The target is the sensory transduction regulator from Oceanirhabdus, possibly a single domain of it.

Target sequence: MLENTRKFHAYVVENNIPMNISESLKGYKVFKVPEIQEFNCGARANILVMITDDDLQVEIYLLNLLTVGEGKDKTAIYDYINRLNTQYPLSTFFENEGKINIRCTIPFNNNFDSKIIIDMINYLRQTVDEEYGRLRHLC

Starting nanobody, numbered sequentially along the chain: QVQLVESGGGLVQPGGRLRLSCAASGFKENIPLMQWYRQSPGTERELVAAIMVPGNFADYGDSVKGRFTISRDNAKTTVYLEMNSLKPEDTATYYCSAFGPNGDYWGRGTQVTVSS

Here is the predicted structure of the unmutated complex.
Amino acid sequence: MLENTRKFHAYVVENNIPMNISESLKGYKVFKVPEIQEFNCGARANILVMITDDDLQVEIYLLNLLTVGEGKDKTAIYDYINRLNTQYPLSTFFENEGKINIRCTIPFNNNFDSKIIIDMINYLRQTVDEEYGRLRHLC
Amino acid sequence: QVQLVESGGGLVQPGGRLRLSCAASGFKENIPLMQWYRQSPGTERELVAAIMVPGNFADYGDSVKGRFTISRDNAKTTVYLEMNSLKPEDTATYYCSAFGPNGDYWGRGTQVTVSS
Repeated sequence: MLENTRKFHAYVVENNIPMNISESLKGYKVFKVPEIQEFNCGARANILVMITDDDLQVEIYLLNLLTVGEGKDKTAIYDYINRLNTQYPLSTFFENEGKINIRCTIPFNNNFDSKIIIDMINYLRQTVDEEYGRLRHLC
Repeated sequence: QVQLVESGGGLVQPGGRLRLSCAASGFKENIPLMQWYRQSPGTERELVAAIMVPGNFADYGDSVKGRFTISRDNAKTTVYLEMNSLKPEDTATYYCSAFGPNGDYWGRGTQVTVSS
């Protein structure tokens, strides 16, 4: 287990954070919150944390926030997502296979800190809480 | 409710090919992570391949990298494992797993036997 992956694994265990760790994927480690998470705004999402195989990058996903309805104006949705992504520089909203999601990517070198990963999960939650109503209306 | 059903196993000669399927039903949301595991008698279960949405990112165990391919249909209801250049040591029961709203779900497994 690479050093930053080991640090995050230890942090999760020591702080009783409710994440299941996937049995090792060659190159990536996947930390999963087992239950779908409910937000203050009423949105629900699966939460994943992925550490890259070079141990230098963390990807945080909040998945399946909204479903794009049949016949909805995708141009309007994508225009709004583009504006959100310019407004919130630490996150990326995106549509994939009919679902709206949010992601954050954190590069680490010699400055790895497990708490930053948790802080960024909370940042993404807050961003969703602020924008969910408008997104839901368009979807 | 939620079910995972594997199919496509069977008897094949060394060097042969098989395609396993895992049909998922009863999931209301896109499944973020689907995995294939295998287990031979007297061994521990090993992760063989994984596919993650978004991005259709795929990863493989060392013993199958370059020979096996995991893929997913556009409807996200079926995941496949294409197995090429099969070896006797690939003989195992193959299990599908999906990460869903209440944790991990498992199929019953499908038998793959590689023998001359």

Every structure here is computed, and every verdict comes from predicted interface scores rather than measured affinities.

The first candidate combines A50Q and M52F in CDR2 with P101F in CDR3. In the starting nanobody, A50 touches target L25, M52 touches L48 and M50, and P101 rests against I36, with a backbone hydrogen bond to it. The combination is superior by the score and becomes the parent sequence. Q50 stays on target L25, F52 extends its reach to V30 and Y61, and F101 settles against K32 and N46. The aromatic rings plausibly cover more nonpolar surface, though no single replacement can take the credit.

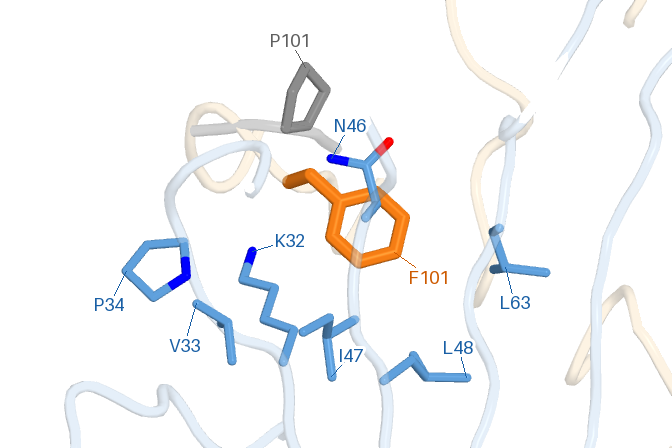
P101F near target K32, N46 and L48, with the old binder laid onto the new pose, the old side chain gray, the new one orange and target residues blue. The close-ups each come from a single predicted structure, whose polar contacts are dashed; only those that persist from model to model count as bonds in the text.

D59E lengthens a CDR2 acid that lies against target L25. The score is essentially unchanged, and the parent sequence stays. The glutamate adds contacts with target G27 and Y28, including a hydrogen bond to the G27 backbone, but these bring no evident benefit.

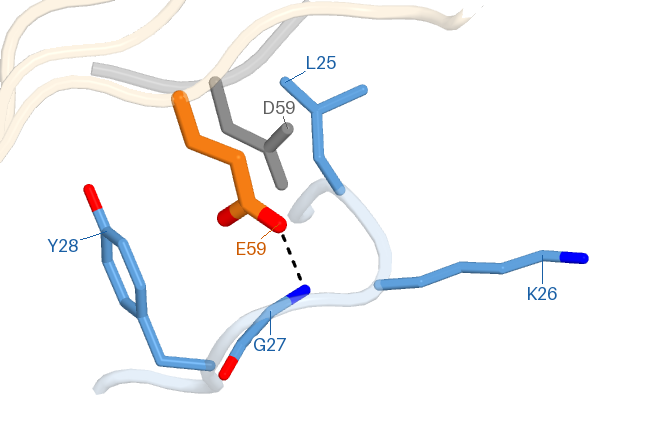
D59E beside target L25, K26, G27 and Y28.

D104E makes the same extension in CDR3, where the aspartate forms a salt bridge with target K32. The calculation strongly disfavors it, and no reliable binding arrangement emerges. Since the charge is preserved, the shorter reach of aspartate probably matters.

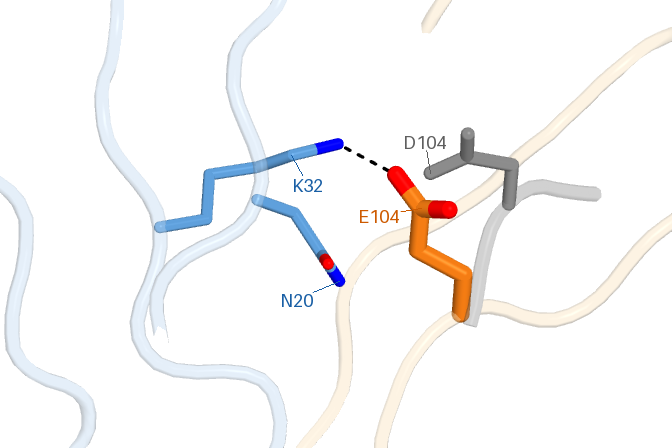
D104E with target N20 and K32.

Next come Q50R and D104L, replacing the glutamine against target L25 and the acid paired with K32. This candidate is far inferior by the score, and its position on the target is uncertain. Leucine cannot form the salt bridge, which may be explanation enough, so the arginine's effect remains unknown.

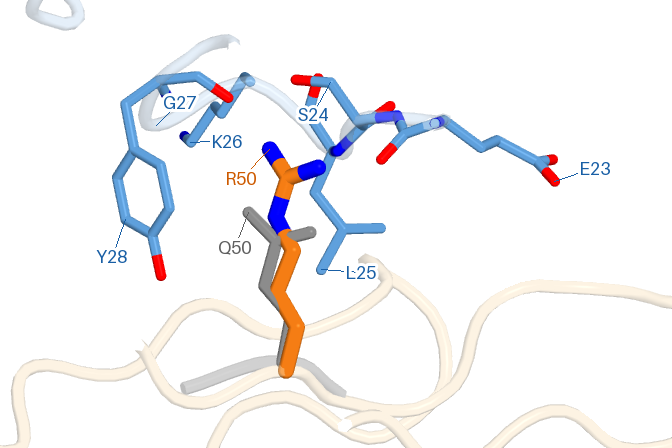
Q50R near target S24, L25 and K26, with the variant laid onto the earlier design's pose.

D104R reverses the charge facing target K32. It is predicted to weaken binding greatly, again without a dependable model of the complex. Repulsion from the lysine is likely, and taken with the glutamate result, this suggests the site needs both the charge and the length of aspartate.

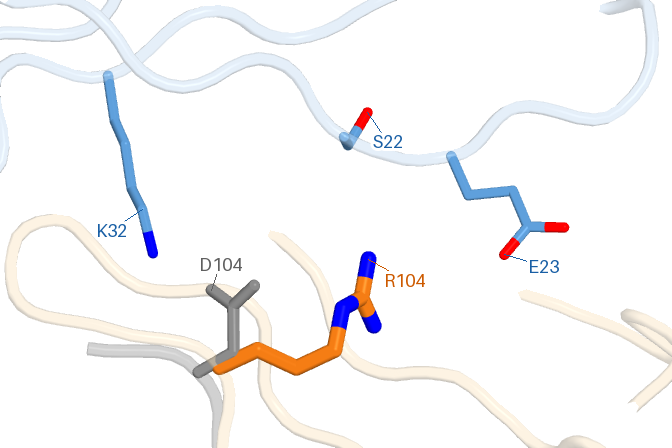
D104R near target S22, E23 and K32, with the variant laid onto the earlier design's pose.

F99P replaces a CDR3 ring that touches target N20, S22 and K32. The calculation heavily disfavors the proline and cannot place the nanobody with confidence. Proline offers little reach and restricts the backbone, and either could disturb this loop.

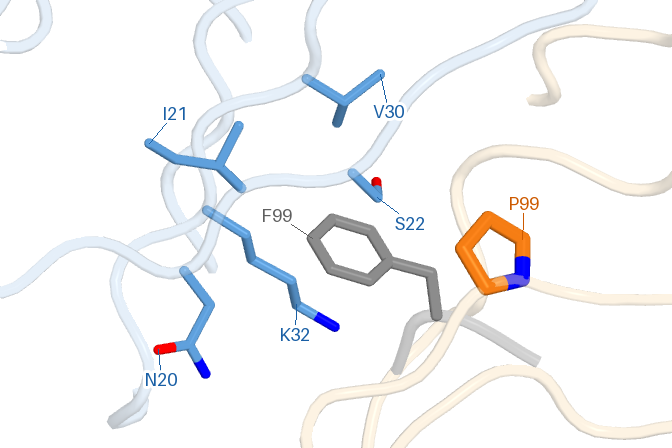
F99P with target N20, S22, V30 and K32.

With F52K, lysine takes the place of the ring nestled against target V30, L48, M50 and Y61. Predicted binding weakens sharply, and no trustworthy pose is found. Burying a charge on this largely nonpolar patch is probably costly.

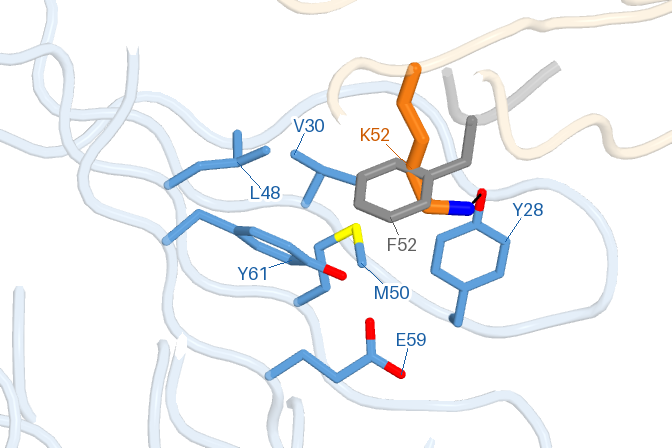
F52K among target V30, L48, M50 and Y61.

Another candidate joins Q50M, P54W and F101T, whose original residues touch target L25, Y61, and K32 and N46, respectively. It is far inferior by the score, with no credible docking arrangement, so the parent sequence stands. Tryptophan may crowd CDR2 and threonine may cover too little surface, but the effects cannot be separated.

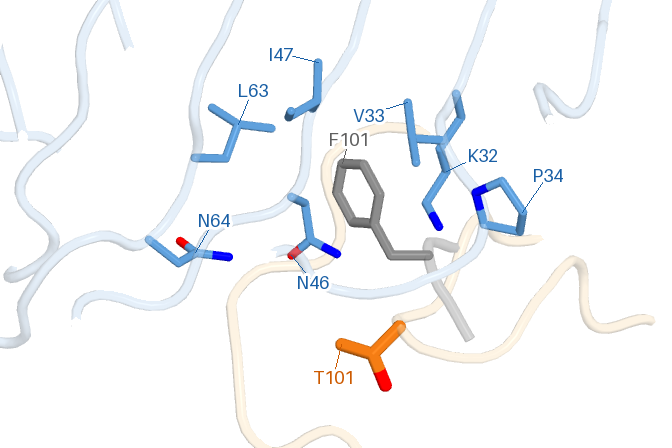
F101T near target K32, P34, N46 and L63.

F99M returns to the ring touching target N20, S22 and K32. This replacement is predicted to strengthen binding greatly and enters the parent sequence. Methionine meets target V30 and K32, and the nanobody shifts, bringing its L33 against target S24 and L25 and letting its Q35 hydrogen-bond to the S24 backbone. A long, flexible side chain may permit a fit that neither the bulky ring nor proline allows.

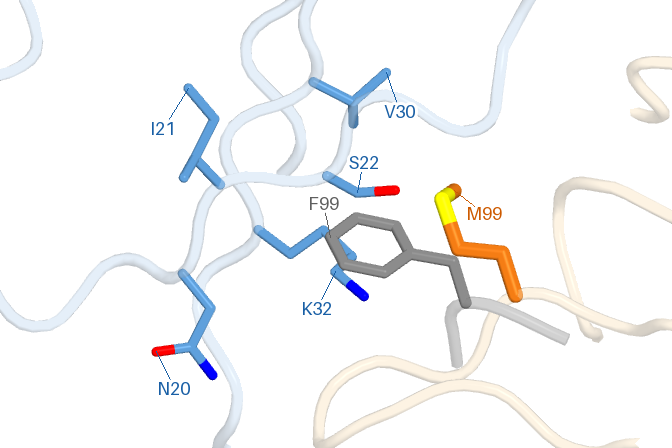
F99M with target S22, V30 and K32.

N102Q lengthens a CDR3 amide that rests on target P34. The calculation favors it, and it is carried forward. Glutamine forms a hydrogen bond with the P34 backbone, while binder M99 trades contact with target V30 for S22. The extra methylene probably helps the amide reach a partner.

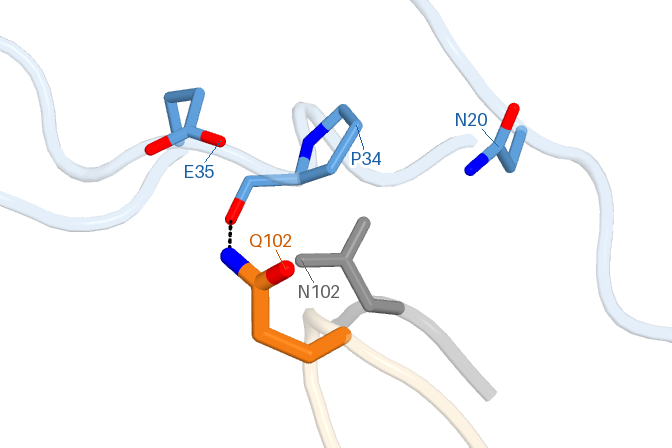
N102Q beside target N20, P34 and E35.

F101N replaces the ring that now lies against target K32, P34, N46 and L48. The result is far inferior by the score. Asparagine hydrogen-bonds to target K32 and, through its backbone, to N20, but the ring's packing disappears and the nanobody shifts. Polar bonds seem a poor substitute for a sizable hydrophobic group here.

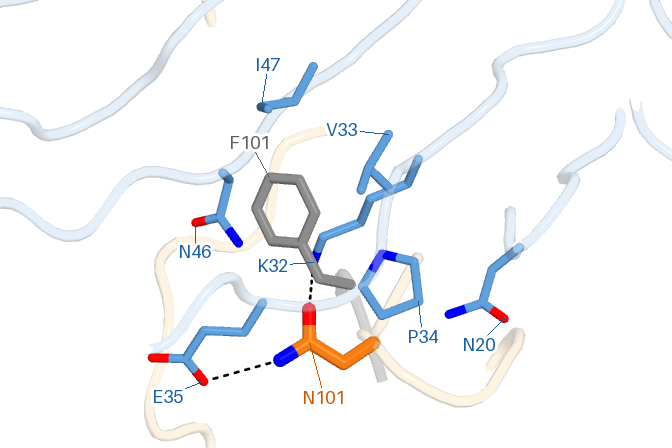
F101N with target N20, K32, P34 and N46.

In CDR1, E29D and N30D alter a glutamate with no consistent target contact and an asparagine touching target N64. The pair is predicted to weaken binding and is dropped. D29 touches target N46 and D30 hydrogen-bonds to N64, while binder L33 loses S24 and L25. The contacts do not clearly explain the decline.

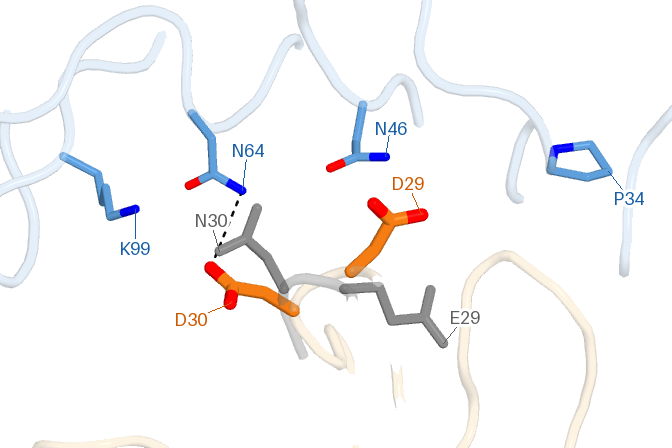
E29D and N30D near target P34, N46, N64 and K99.

L33F, F52L and P54L arrive together. Binder L33 touches target S24 and L25, F52 spans L25, L48, M50 and Y61, and P54 meets L63, with a backbone hydrogen bond to N96. The calculation strongly disfavors the set. F33 reaches target V30 and M50, and L54 contacts Y61, L63, F94 and N96, but L52 only grazes M50. Losing the ring's broad coverage may outweigh the gains, although that replacement is not isolated.

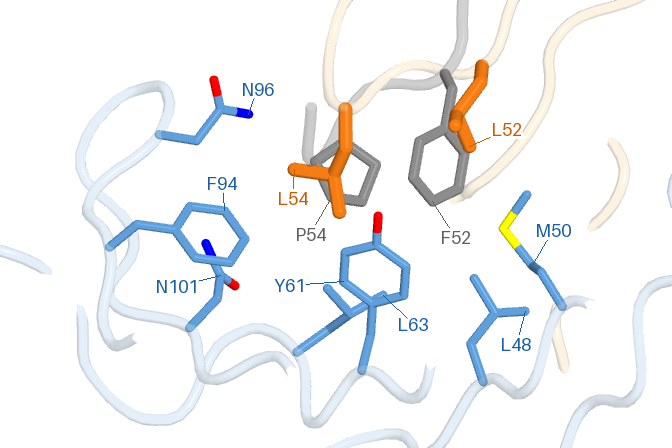
F52L and P54L near target L48, M50, Y61, L63 and F94.

L33M and G55D change the leucine on target S24 and L25 and a CDR2 glycine with no steady partner. This candidate is superior by the score and becomes the parent sequence. M33 makes only light contact with target S24 and M50, while D55 forms a salt bridge with target R103. That charge pair is an appealing explanation, but either replacement could contribute.

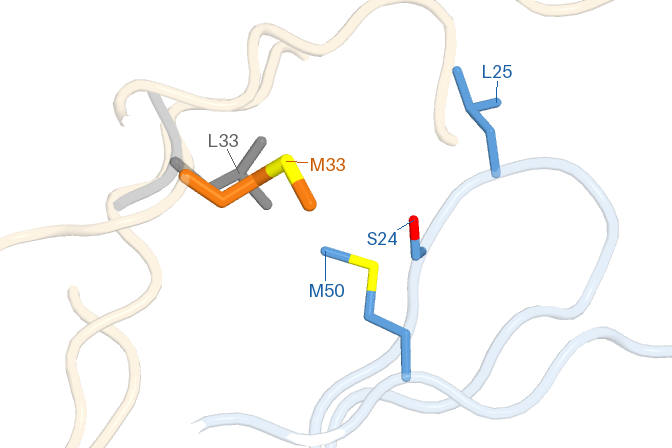
L33M with target S24, L25 and M50.

The next candidate carries Q50L, D59Y and G103Q. Binder Q50 hydrogen-bonds to target S24 and the L25 backbone, D59 touches L25 and pairs with K26, and G103 brushes N20. Predicted binding is much weaker. In a shifted pose, L50 hardly meets target L25, Y59 touches and hydrogen-bonds to Y28, and Q103 finds no stable partner. Losing the polar links to target S24 through K26 is a plausible cause, though the blame cannot be divided.

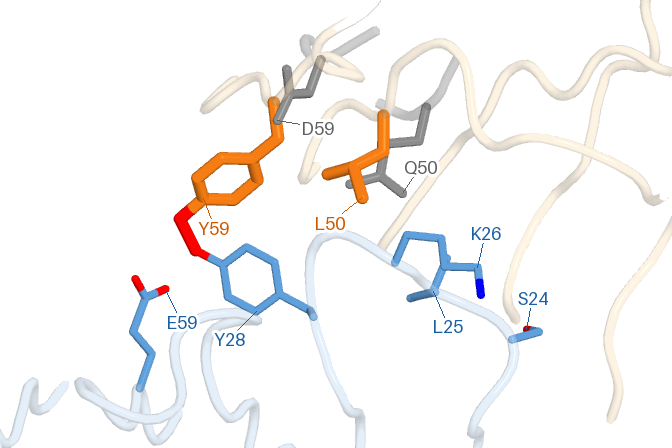
Q50L and D59Y beside target S24, L25, K26 and Y28.

F101L revisits the ring against target K32, P34, N46 and L48, whose backbone hydrogen-bonds to N20. The calculation is about neutral, and the parent sequence keeps phenylalanine. Leucine retains the backbone bond and the N46 contact. Set beside asparagine, it suggests that hydrophobic bulk matters more here than aromaticity.

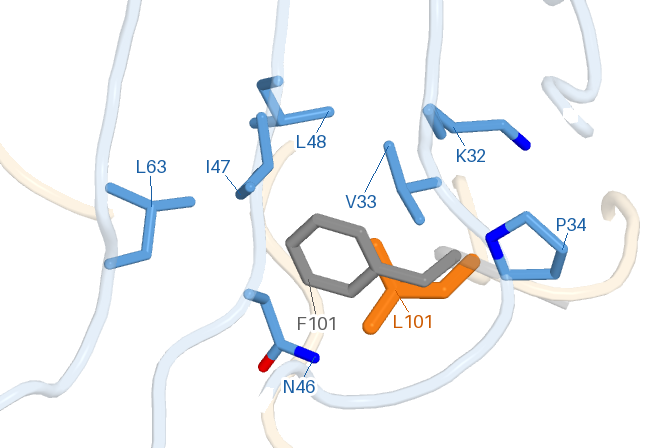
F101L with target K32, P34, N46 and L48.

F52L, M99I and F101I change the binder residues touching, in turn, target M50 and Y61; S22, V30 and K32; and N20, K32, P34, N46 and L48. The combination is far inferior by the score. Most contacts survive, though I99 loses target V30 and I101 loses L48. Isoleucine's branching near the backbone may suit CDR3 poorly, or the lost ring at 52 may be responsible, but the contacts do not settle it.

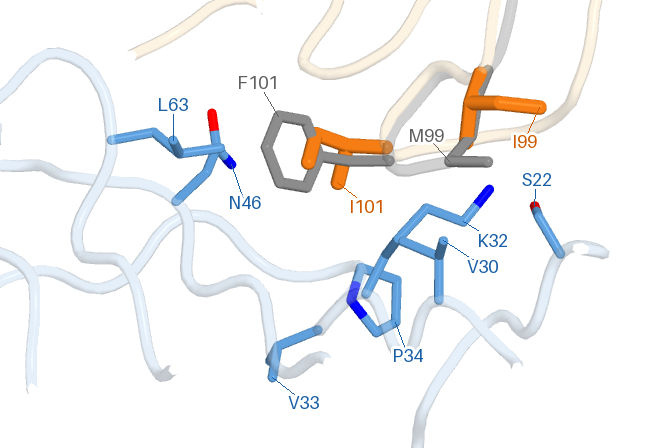
M99I and F101I near target S22, V30, K32, P34 and N46.

The best design overall carries L33M, A50Q, M52F, G55D, F99M, P101F and N102Q. It is far superior to the starting nanobody by the score, and its interface is predicted with confidence.

Final sequence: QVQLVESGGGLVQPGGRLRLSCAASGFKENIPMMQWYRQSPGTERELVAQIFVPDNFADYGDSVKGRFTISRDNAKTTVYLEMNSLKPEDTATYYCSAMGFQGDYWGRGTQVTVSS

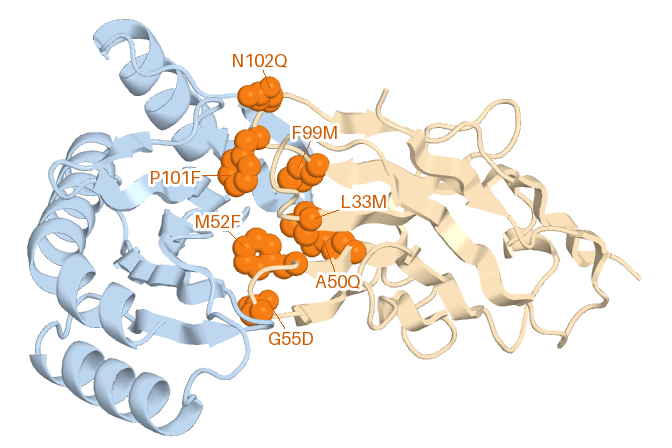
The final complex, with the target pale blue, the binder pale orange and side chains that differ from the start shown as orange spheres.

Against this target, the predictions favor hydrophobic side chains on its strands, bordered by well-placed polar groups. The clearest preferences are in CDR3, around target K32: flexible methionine at binder 99, phenylalanine or leucine at 101, glutamine at 102 near target P34, and aspartate at 104 for the salt bridge.

In CDR2, the favored design places phenylalanine at 52 on target M50 and Y61, and proline at 54 on L63 and F94. Glutamine at 50 hydrogen-bonds to target S24 and L25, aspartate at 55 pairs with target R103, and an acid at 59, where either length appears tolerated, sits by L25 and K26. Support for the choices at 50, 54 and 55 comes only from combined replacements.

The predictions argue against lengthening or reversing the acid at binder 104, and against proline at 99, lysine at 52 and asparagine at 101. Leucine at 52 and the aspartate pair at 29 and 30 also merit caution, having appeared only in disfavored combinations.